# Reading the interface between a helical minibinder and a lyase

The starting design is a 66-residue, three-helix minibinder that lies against a mostly helical surface of a lyase from Pseudomonadota.

Target sequence, possibly a single domain: MAATKISGEEDRYSHTDLYDFQGNIDGAKKIVDLFRPQIEQQDKAFSSKVDKNFATVDKILAKYKTKDGGFETYDKVKENDRKALIGPVNTLAEDLSTLRGKLGLN

Starting binder: DLEFLVRKLFDFPEALVEVFAKANGSNRAFFDRMIYRLEKLLDKSDNPSEKRQFRFIIKILKKYRQ

This is the structural model for those sequences.
């Protein structure tokens, strides 16, 4: 059971709770930081937009942190906060398409 | 739903890295430097989701280096 589930999906995706979601955000931010010189050489506006999108997500998730450093379960996330998470995450993908265009990688 | 958002956030750094892997072509020094820095981030991390991302990105960079 666990081994099959782990080997298939853990190579690509985290588990689907808020703790894993925050971990994915933190990792993505560090990956962006590694490539920051290359990003800003091509599109400094993209760099700023990515930071704003991550900051928006961080602010929403911070509302659901517990004292022990964990997170509430997703079912406790208010409807308006769930909706507010969608925009920033979608914008990351859209902005990346623009970067691809600038580099001629369409 | 949360599963959709998790998938998009995991896929974003993958797509970003692929853009710059393609843009840097056969520059092995670039790939070696990025892999080294990611391995250091992996060693420092105490978060399983973060570590999984770093391992996946290292795998991508090694693929393009070859």
């Amino acid at each position: 059971m666990a081994a099959t589930k782990i080997s298939g999906e853990e190579d690509r995706y985290s588990h689907t709770d808020l703790y894993d979601f925050q971990g994915n955000i933190d990792g993505a931010k560090k990956i962006v930081d590694l490539f920051r010189p290359q990003i800003e050489q091509q599109d400094k506006a993209f760099s700023s937009k990515v930071d704003k999108n991550f900051a928006t997500v961080d602010k929403i998730l911070a509302k659901y942190k517990t004292k022990d450093g964990g997170f509430e379960t997703y079912d406790k996330v208010k409807e308006n906060d769930r909706k507010a998470l969608i925009g920033p995450v979608n914008t990351l993908a859209e902005d990346l398409s623009t970067l691809r265009g600038k580099l001629g990688l369409n | 739903d949360l599963e959709f958002l998790v998938r998009k956030l995991f896929d974003f750094p993958e797509a970003l890295v692929e853009v710059f892997a393609k843009a840097n072509g056969s520059n092995r020094a670039f790939f070696d430097r990025m892999i080294y820095r990611l391995e250091k981030l992996l060693d420092k991390s105490d978060n399983p989701s973060e570590k999984r991302q770093f391992r996946f990105i290292i795998k991508i960079l090694k693929k393009y280096r070859q």

Binder helix 1 runs along a hydrophobic stretch, from target F21 and V89 to F35 and I39. Helix 2 covers target L34 and F35, while helix 3 and the loop before it span target Y19 to I31. All structures and binding outcomes here are computer predictions, with nothing measured at the bench. Each mutant is built on the best binder so far, the baseline, and substitution positions always refer to the binder.

## The start of helix 1 and contacts from helices 2 and 3

The first mutant combines L to M at position 5 with F to Y at position 56, and predicted binding holds. M5 keeps leucine's contacts with target I86 and V89 and adds F21 and L85. F56 only grazes target R12, and Y56 finds no lasting partner. The extra reach brings no clear benefit, so the baseline stays.

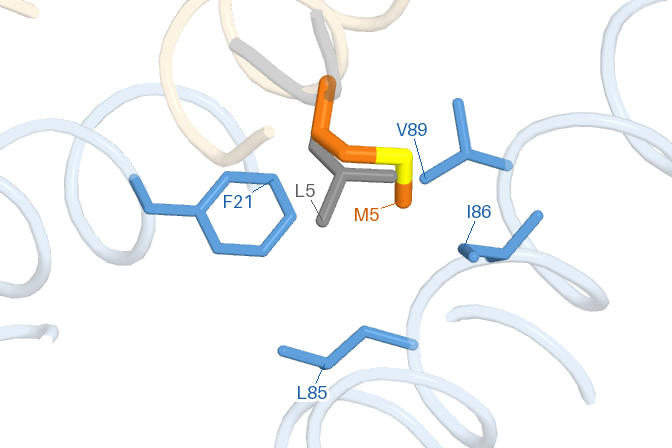
L to M at position 5, with the old side chain gray, the new one orange, and target F21, L85, I86 and V89 blue. The close-ups each come from a single predicted structure, whose polar contacts are dashed; the text goes by what most predictions agree on, which may be fewer bonds.

If P to R at position 48 and Q to L at position 53 are engineered in, the target is predicted to find the binder a tighter partner. Where proline brushes target Y19, R48 forms a salt bridge with target D20. L53, like glutamine, lies on target G27, whose lack of a side chain plausibly leaves room for a nonpolar neighbor. Either could explain the gain, and both enter the baseline.

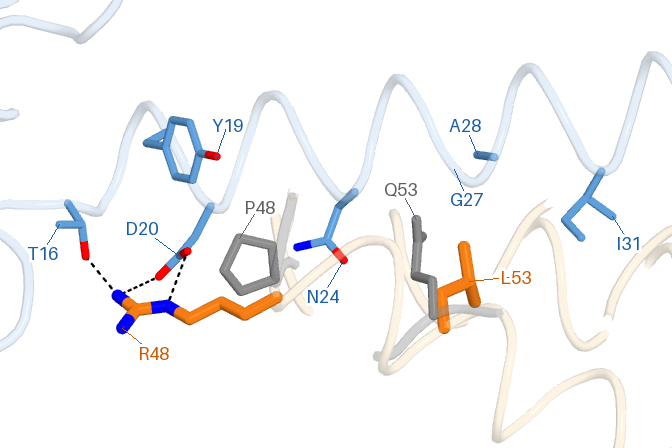
P to R at position 48 and Q to L at position 53, with target Y19, D20, G27 and I31.

Given L to A at position 2 and L to P at position 38, the binder is expected to bind far less readily. No reliable bound arrangement emerges. In the baseline, L2 rests on target D17, L18, F21 and Y74, and L38 on target I31 and L34. Alanine would cover less surface and proline may distort helix 2, so both are suspects.

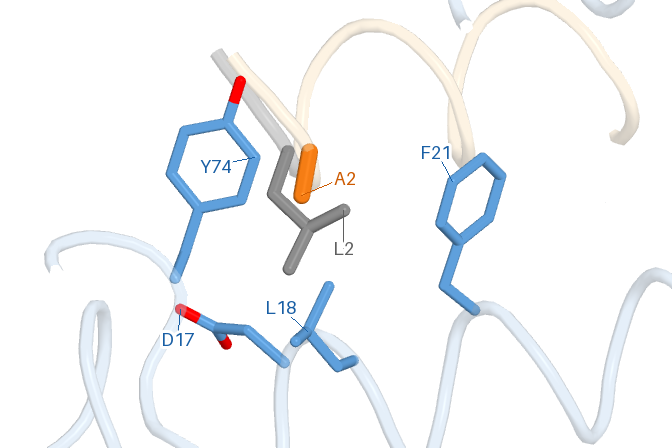
L to A at position 2, with target D17, L18, F21 and Y74.

Once E to I at position 3 and F to W at position 12 are in place, the modelled binder binds much as before. I3 trades a faint contact with target Y13 for packing on Y74. W12 occupies the same pocket as phenylalanine and adds a hydrogen bond to the backbone of target L92. Packing lost at binder L2, P13 and F20 may offset this. Neither substitution is kept.

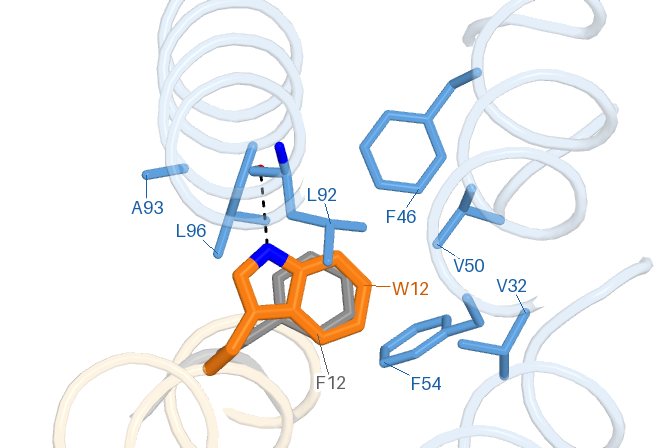
F to W at position 12, with target V32, F46, V50, F54, L92 and L96.

For this binder, D to V at position 1 with L to A at position 38 hinders predicted binding. Either residue at position 1 merely skims target Y74. A38, however, loses leucine's contact with target I31 and scarcely reaches L34, making reduced hydrophobic coverage the likelier cause.

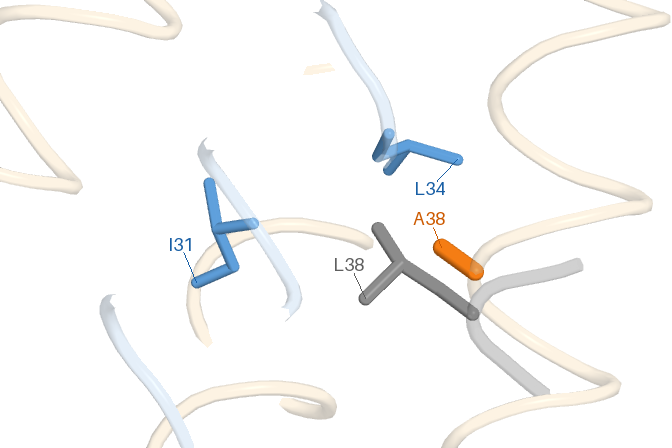
L to A at position 38, with target I31 and L34.

## Around target D20, G27 and F35

With A to S at position 15 and L to Q at position 53, computed binding comes out far weaker than the baseline's. A15 lightly touches target L96 and R100, and L53 covers target G27. Making both sites more polar could discourage their burial, but the mutant cannot be placed dependably enough to check.

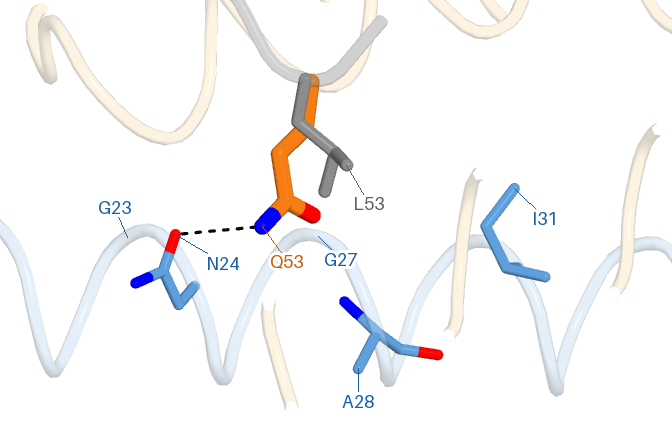
L to Q at position 53, with target N24, G27, A28 and I31.

Next are K to E at position 22 and R to S at position 48, and predicted binding worsens. E22 turns a like-charge encounter with target R100 into a salt bridge and touches target L105. S48 gives up the bridge to target D20. The inference is that this loss outweighs the apparently favorable charge reversal.

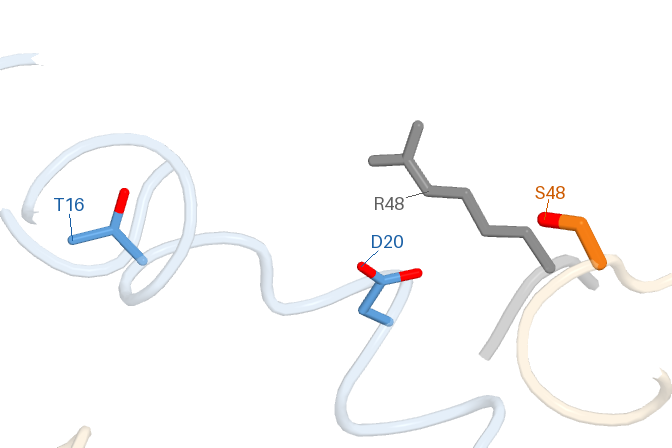
R to S at position 48, with target T16 and D20.

Introduce L to F at position 5 and F to W at position 54, and the target is expected to find a far looser partner. Baseline L5 fits against target F21, L85, I86 and V89, and binder F54 against target G27, K30 and I31. Larger side chains might crowd either site, though no trustworthy complex is available to show it.

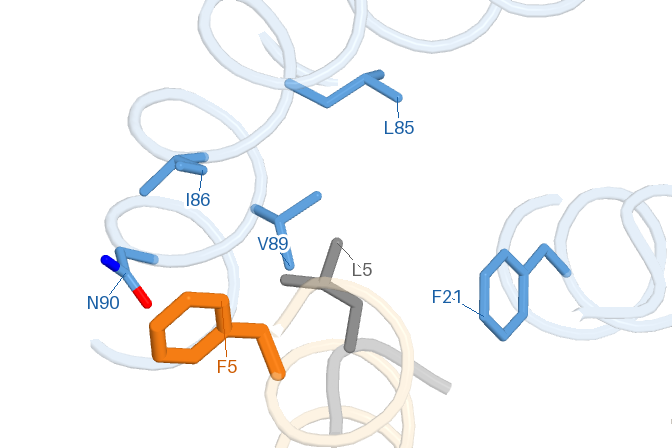
L to F at position 5, with target F21, L85, I86 and V89.

Carrying F to M at position 20 and M to E at position 34, the binder is predicted to bind far less readily. M20 retains target F35, Q38 and I39 but loses L99 and L103. E34 loses target L34 and puts a charge beside F35. The whole binder shifts, suggesting that this nonpolar patch helps set its position.

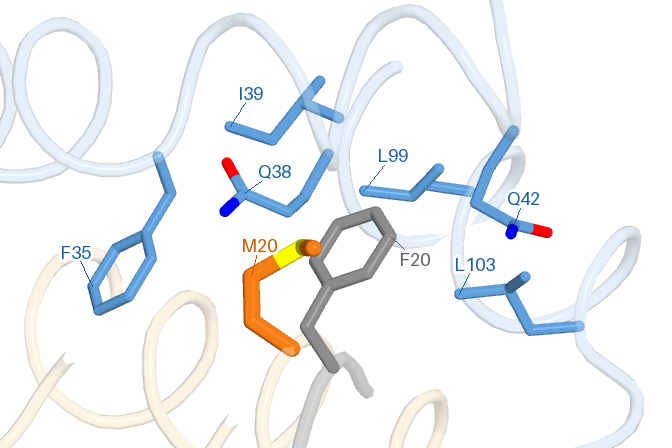
F to M at position 20, with target F35, Q38, I39, L99 and L103.

After R to W at position 37 and S to V at position 49, modelled binding is much looser. In the baseline, R37 lies along target L34 and S49 hydrogen-bonds to target D20. Valine has no hydroxyl for that bond, and tryptophan adds rigid bulk. With the mutant's placement uncertain, these remain chemical guesses.

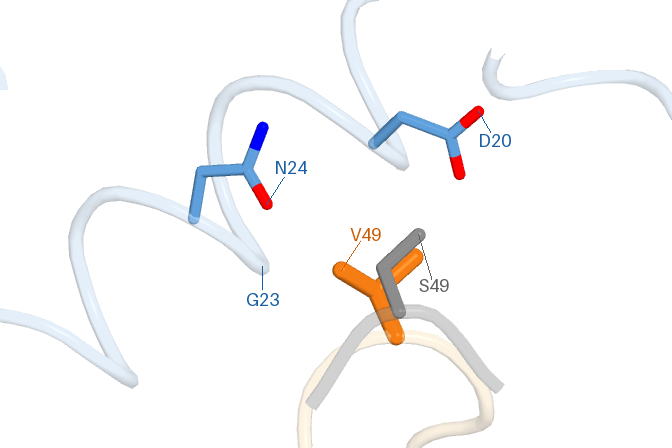
S to V at position 49, with target D20, G23 and N24.

The pairing of L to Y at position 5 and M to I at position 34 is roughly neutral for predicted binding and is not retained. Y5 keeps target I86 and V89 while losing F21 and L85. I34 preserves methionine's contacts with target L34 and F35. Position 5 can apparently take a ring, which casts more suspicion on the earlier tryptophan at position 54.

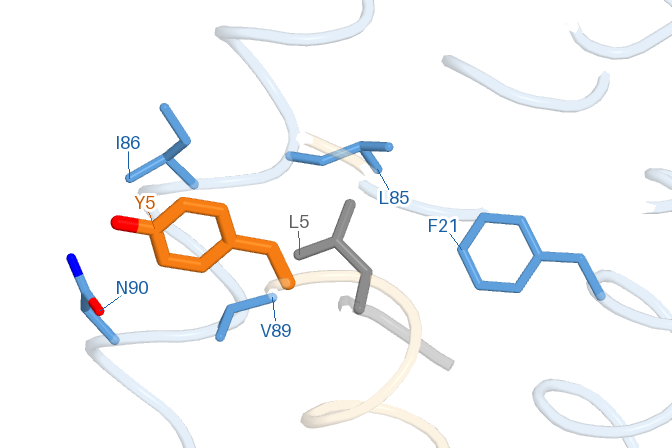
L to Y at position 5, with target F21, L85, I86 and V89.

With F to W at position 20 and R to N at position 48, predicted binding falls far below the baseline. W20 touches target F35 and L103 but leaves Q38, I39 and L99, while N48 loses the salt bridge to target D20. Poorer ring fit and lost charge pairing may both contribute.

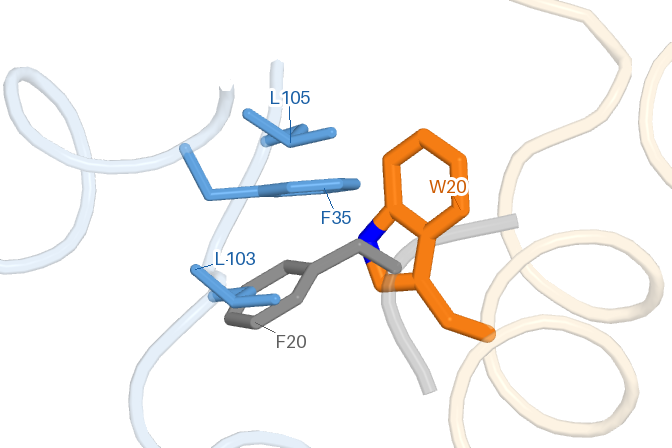
F to W at position 20, with the old binder overlaid on the new pose beside target F35, L103 and L105.

## The end of helix 1 and the face of helix 3

For K to A at position 22 together with A to I at position 23, predicted binding improves. A22 removes a positive charge near target R100 and rests on L105. I23 reaches target Q42, where alanine has no stable contact, and binder L53 now also meets target A28 and I31. Less repulsion and more packing are both plausible causes. The pair joins the baseline.

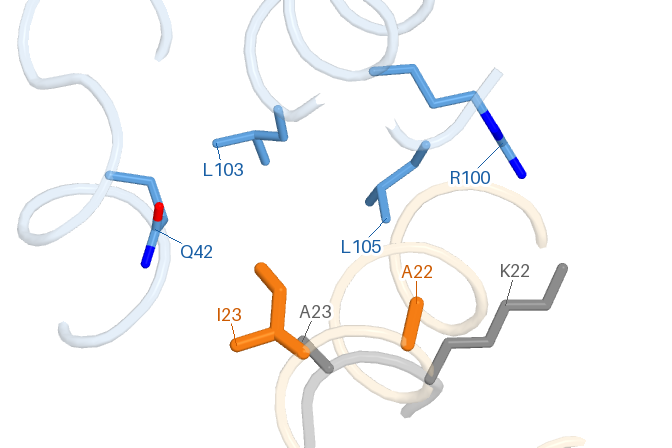
K to A at position 22 and A to I at position 23, with target Q42, R100, L103 and L105.

If L to I at position 38 and F to M at position 54 go in, the binder becomes a looser predicted partner. I38 keeps target L34 and adds I31. M54 keeps target G27 and K30 but loses I31, and binder L53 loses target A28 and I31. The phenyl ring may support helix 3 packing better than flexible methionine.

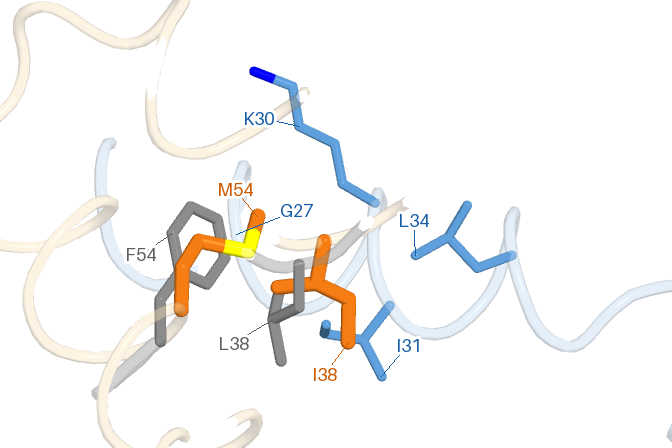
L to I at position 38 and F to M at position 54, with target G27, K30, I31 and L34.

Bearing N to R at position 47 and L to Q at position 53, the binder is expected to bind less readily. R47 exchanges a hydrogen bond to the backbone of target Y19 for a salt bridge with D26. Q53 hydrogen-bonds to the backbone of target N24 and A28 but loses leucine's packing on A28 and I31. Those bonds may not repay the cost of burying an amide.

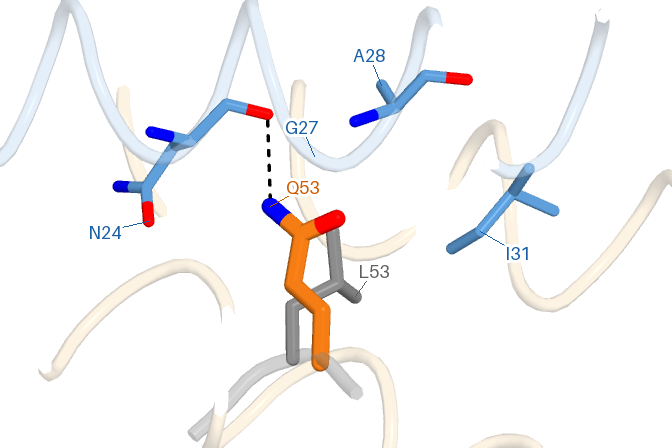
L to Q at position 53, with target N24, G27, A28 and I31.

## The edges near target D26, Q38 and R100

Once P to V at position 13 and N to R at position 47 are made, computed binding is about the same, and the baseline stands. V13 adds target A28 to proline's contact with I31. R47 again pairs with target D26 but also approaches target K30, so attraction and repulsion may cancel. This points toward glutamine as the previous mutant's problem.

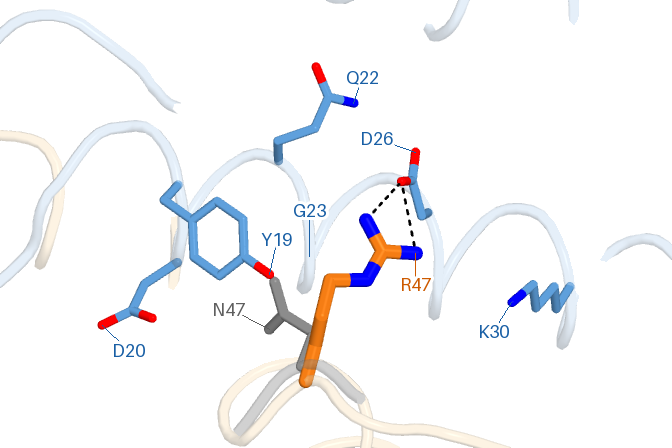
N to R at position 47, with target Y19, G23, D26 and K30.

Combining E to R at position 14 with F to V at position 30 hinders modelled binding. Neither residue at position 14 holds a target contact. Binder F30 leans on target F35 and Q38, whereas the smaller valine only grazes Q38, so losing the ring is the more direct explanation.

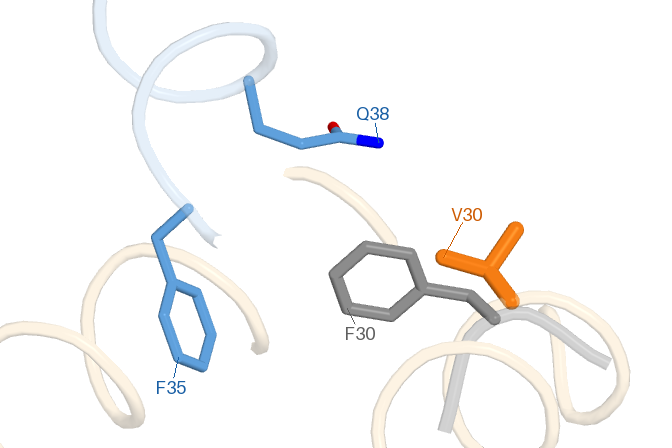
F to V at position 30, with target F35 and Q38.

With V to E at position 19 and R to K at position 48, predicted binding comes out weaker than the baseline's. E19 keeps valine's contact with target R100, adds a salt bridge to it and reaches L105. K48, although positive, fails to maintain the bridge to target D20. Arginine's reach and geometry may matter as well as its charge.

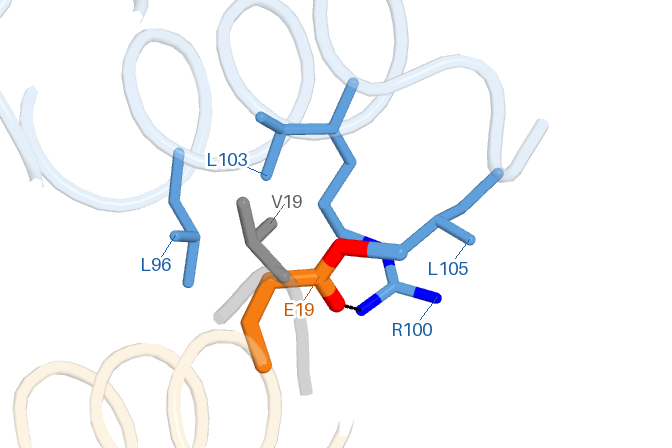
V to E at position 19, with target L96, R100, L103 and L105.

In the mutant with F to S at position 10 and N to R at position 47, predicted binding holds, and neither is adopted. Both F10 and S10 only skim target N24, suggesting little depends on that ring. R47 again sits between an attractive target D26 and a repulsive K30.

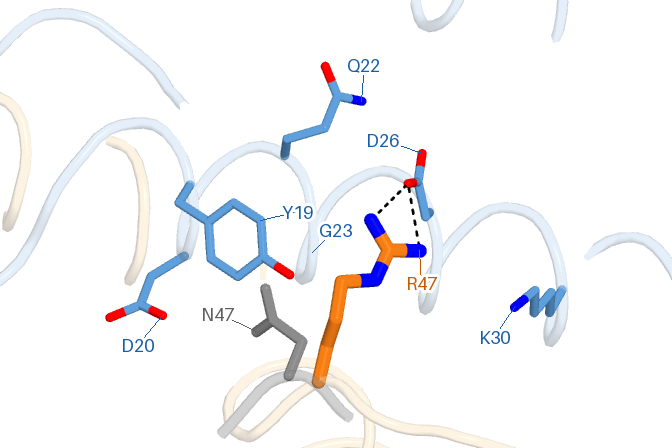
N to R at position 47, with target Y19, D20, D26 and K30.

## The interface as a whole

The best design carries K to A at position 22, A to I at position 23, P to R at position 48 and Q to L at position 53. Its interface is confidently modelled, and its predicted binding is far better than the starting design's.

Final binder: DLEFLVRKLFDFPEALVEVFAAINGSNRAFFDRMIYRLEKLLDKSDNRSEKRLFRFIIKILKKYRQ

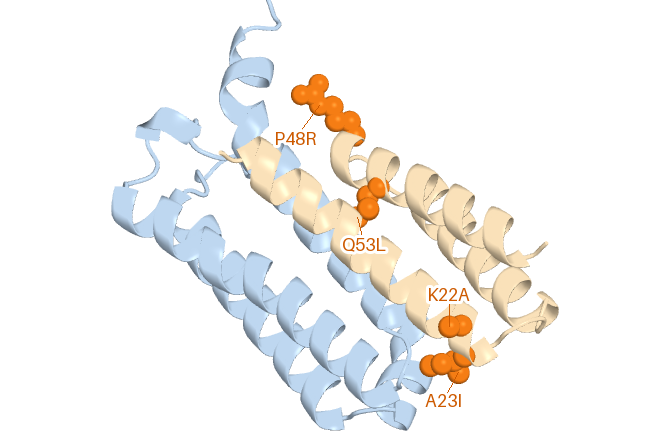
The final complex, with the target pale blue, the binder pale orange and the substituted side chains as orange spheres.

The predictions favor a broad hydrophobic core: binder F12 and L16 around target V32 and L96, binder F20, F30 and M34 around target F35, binder L38 on target L34, and binder L53 and F54 over target G27 and I31. Positions 5, 12 and 34 appear to tolerate some other large, mostly nonpolar side chains.

At the edges, they favor binder R48 and S49 facing target D20, and nonpolar residues at positions 22 and 23 near target L105 and Q42. Every mutant that replaces R48 fares worse, while salt bridges introduced by substitution toward target D26 or R100 bring no net predicted gain.

Because the substitutions come in pairs, each single-position preference is an inference. With that caution, the predictions favor keeping phenylalanine at positions 20, 30 and 54, and avoiding proline or alanine at 38, a negative charge at 34, glutamine at 53, and anything that gives up the polar contacts with target D20.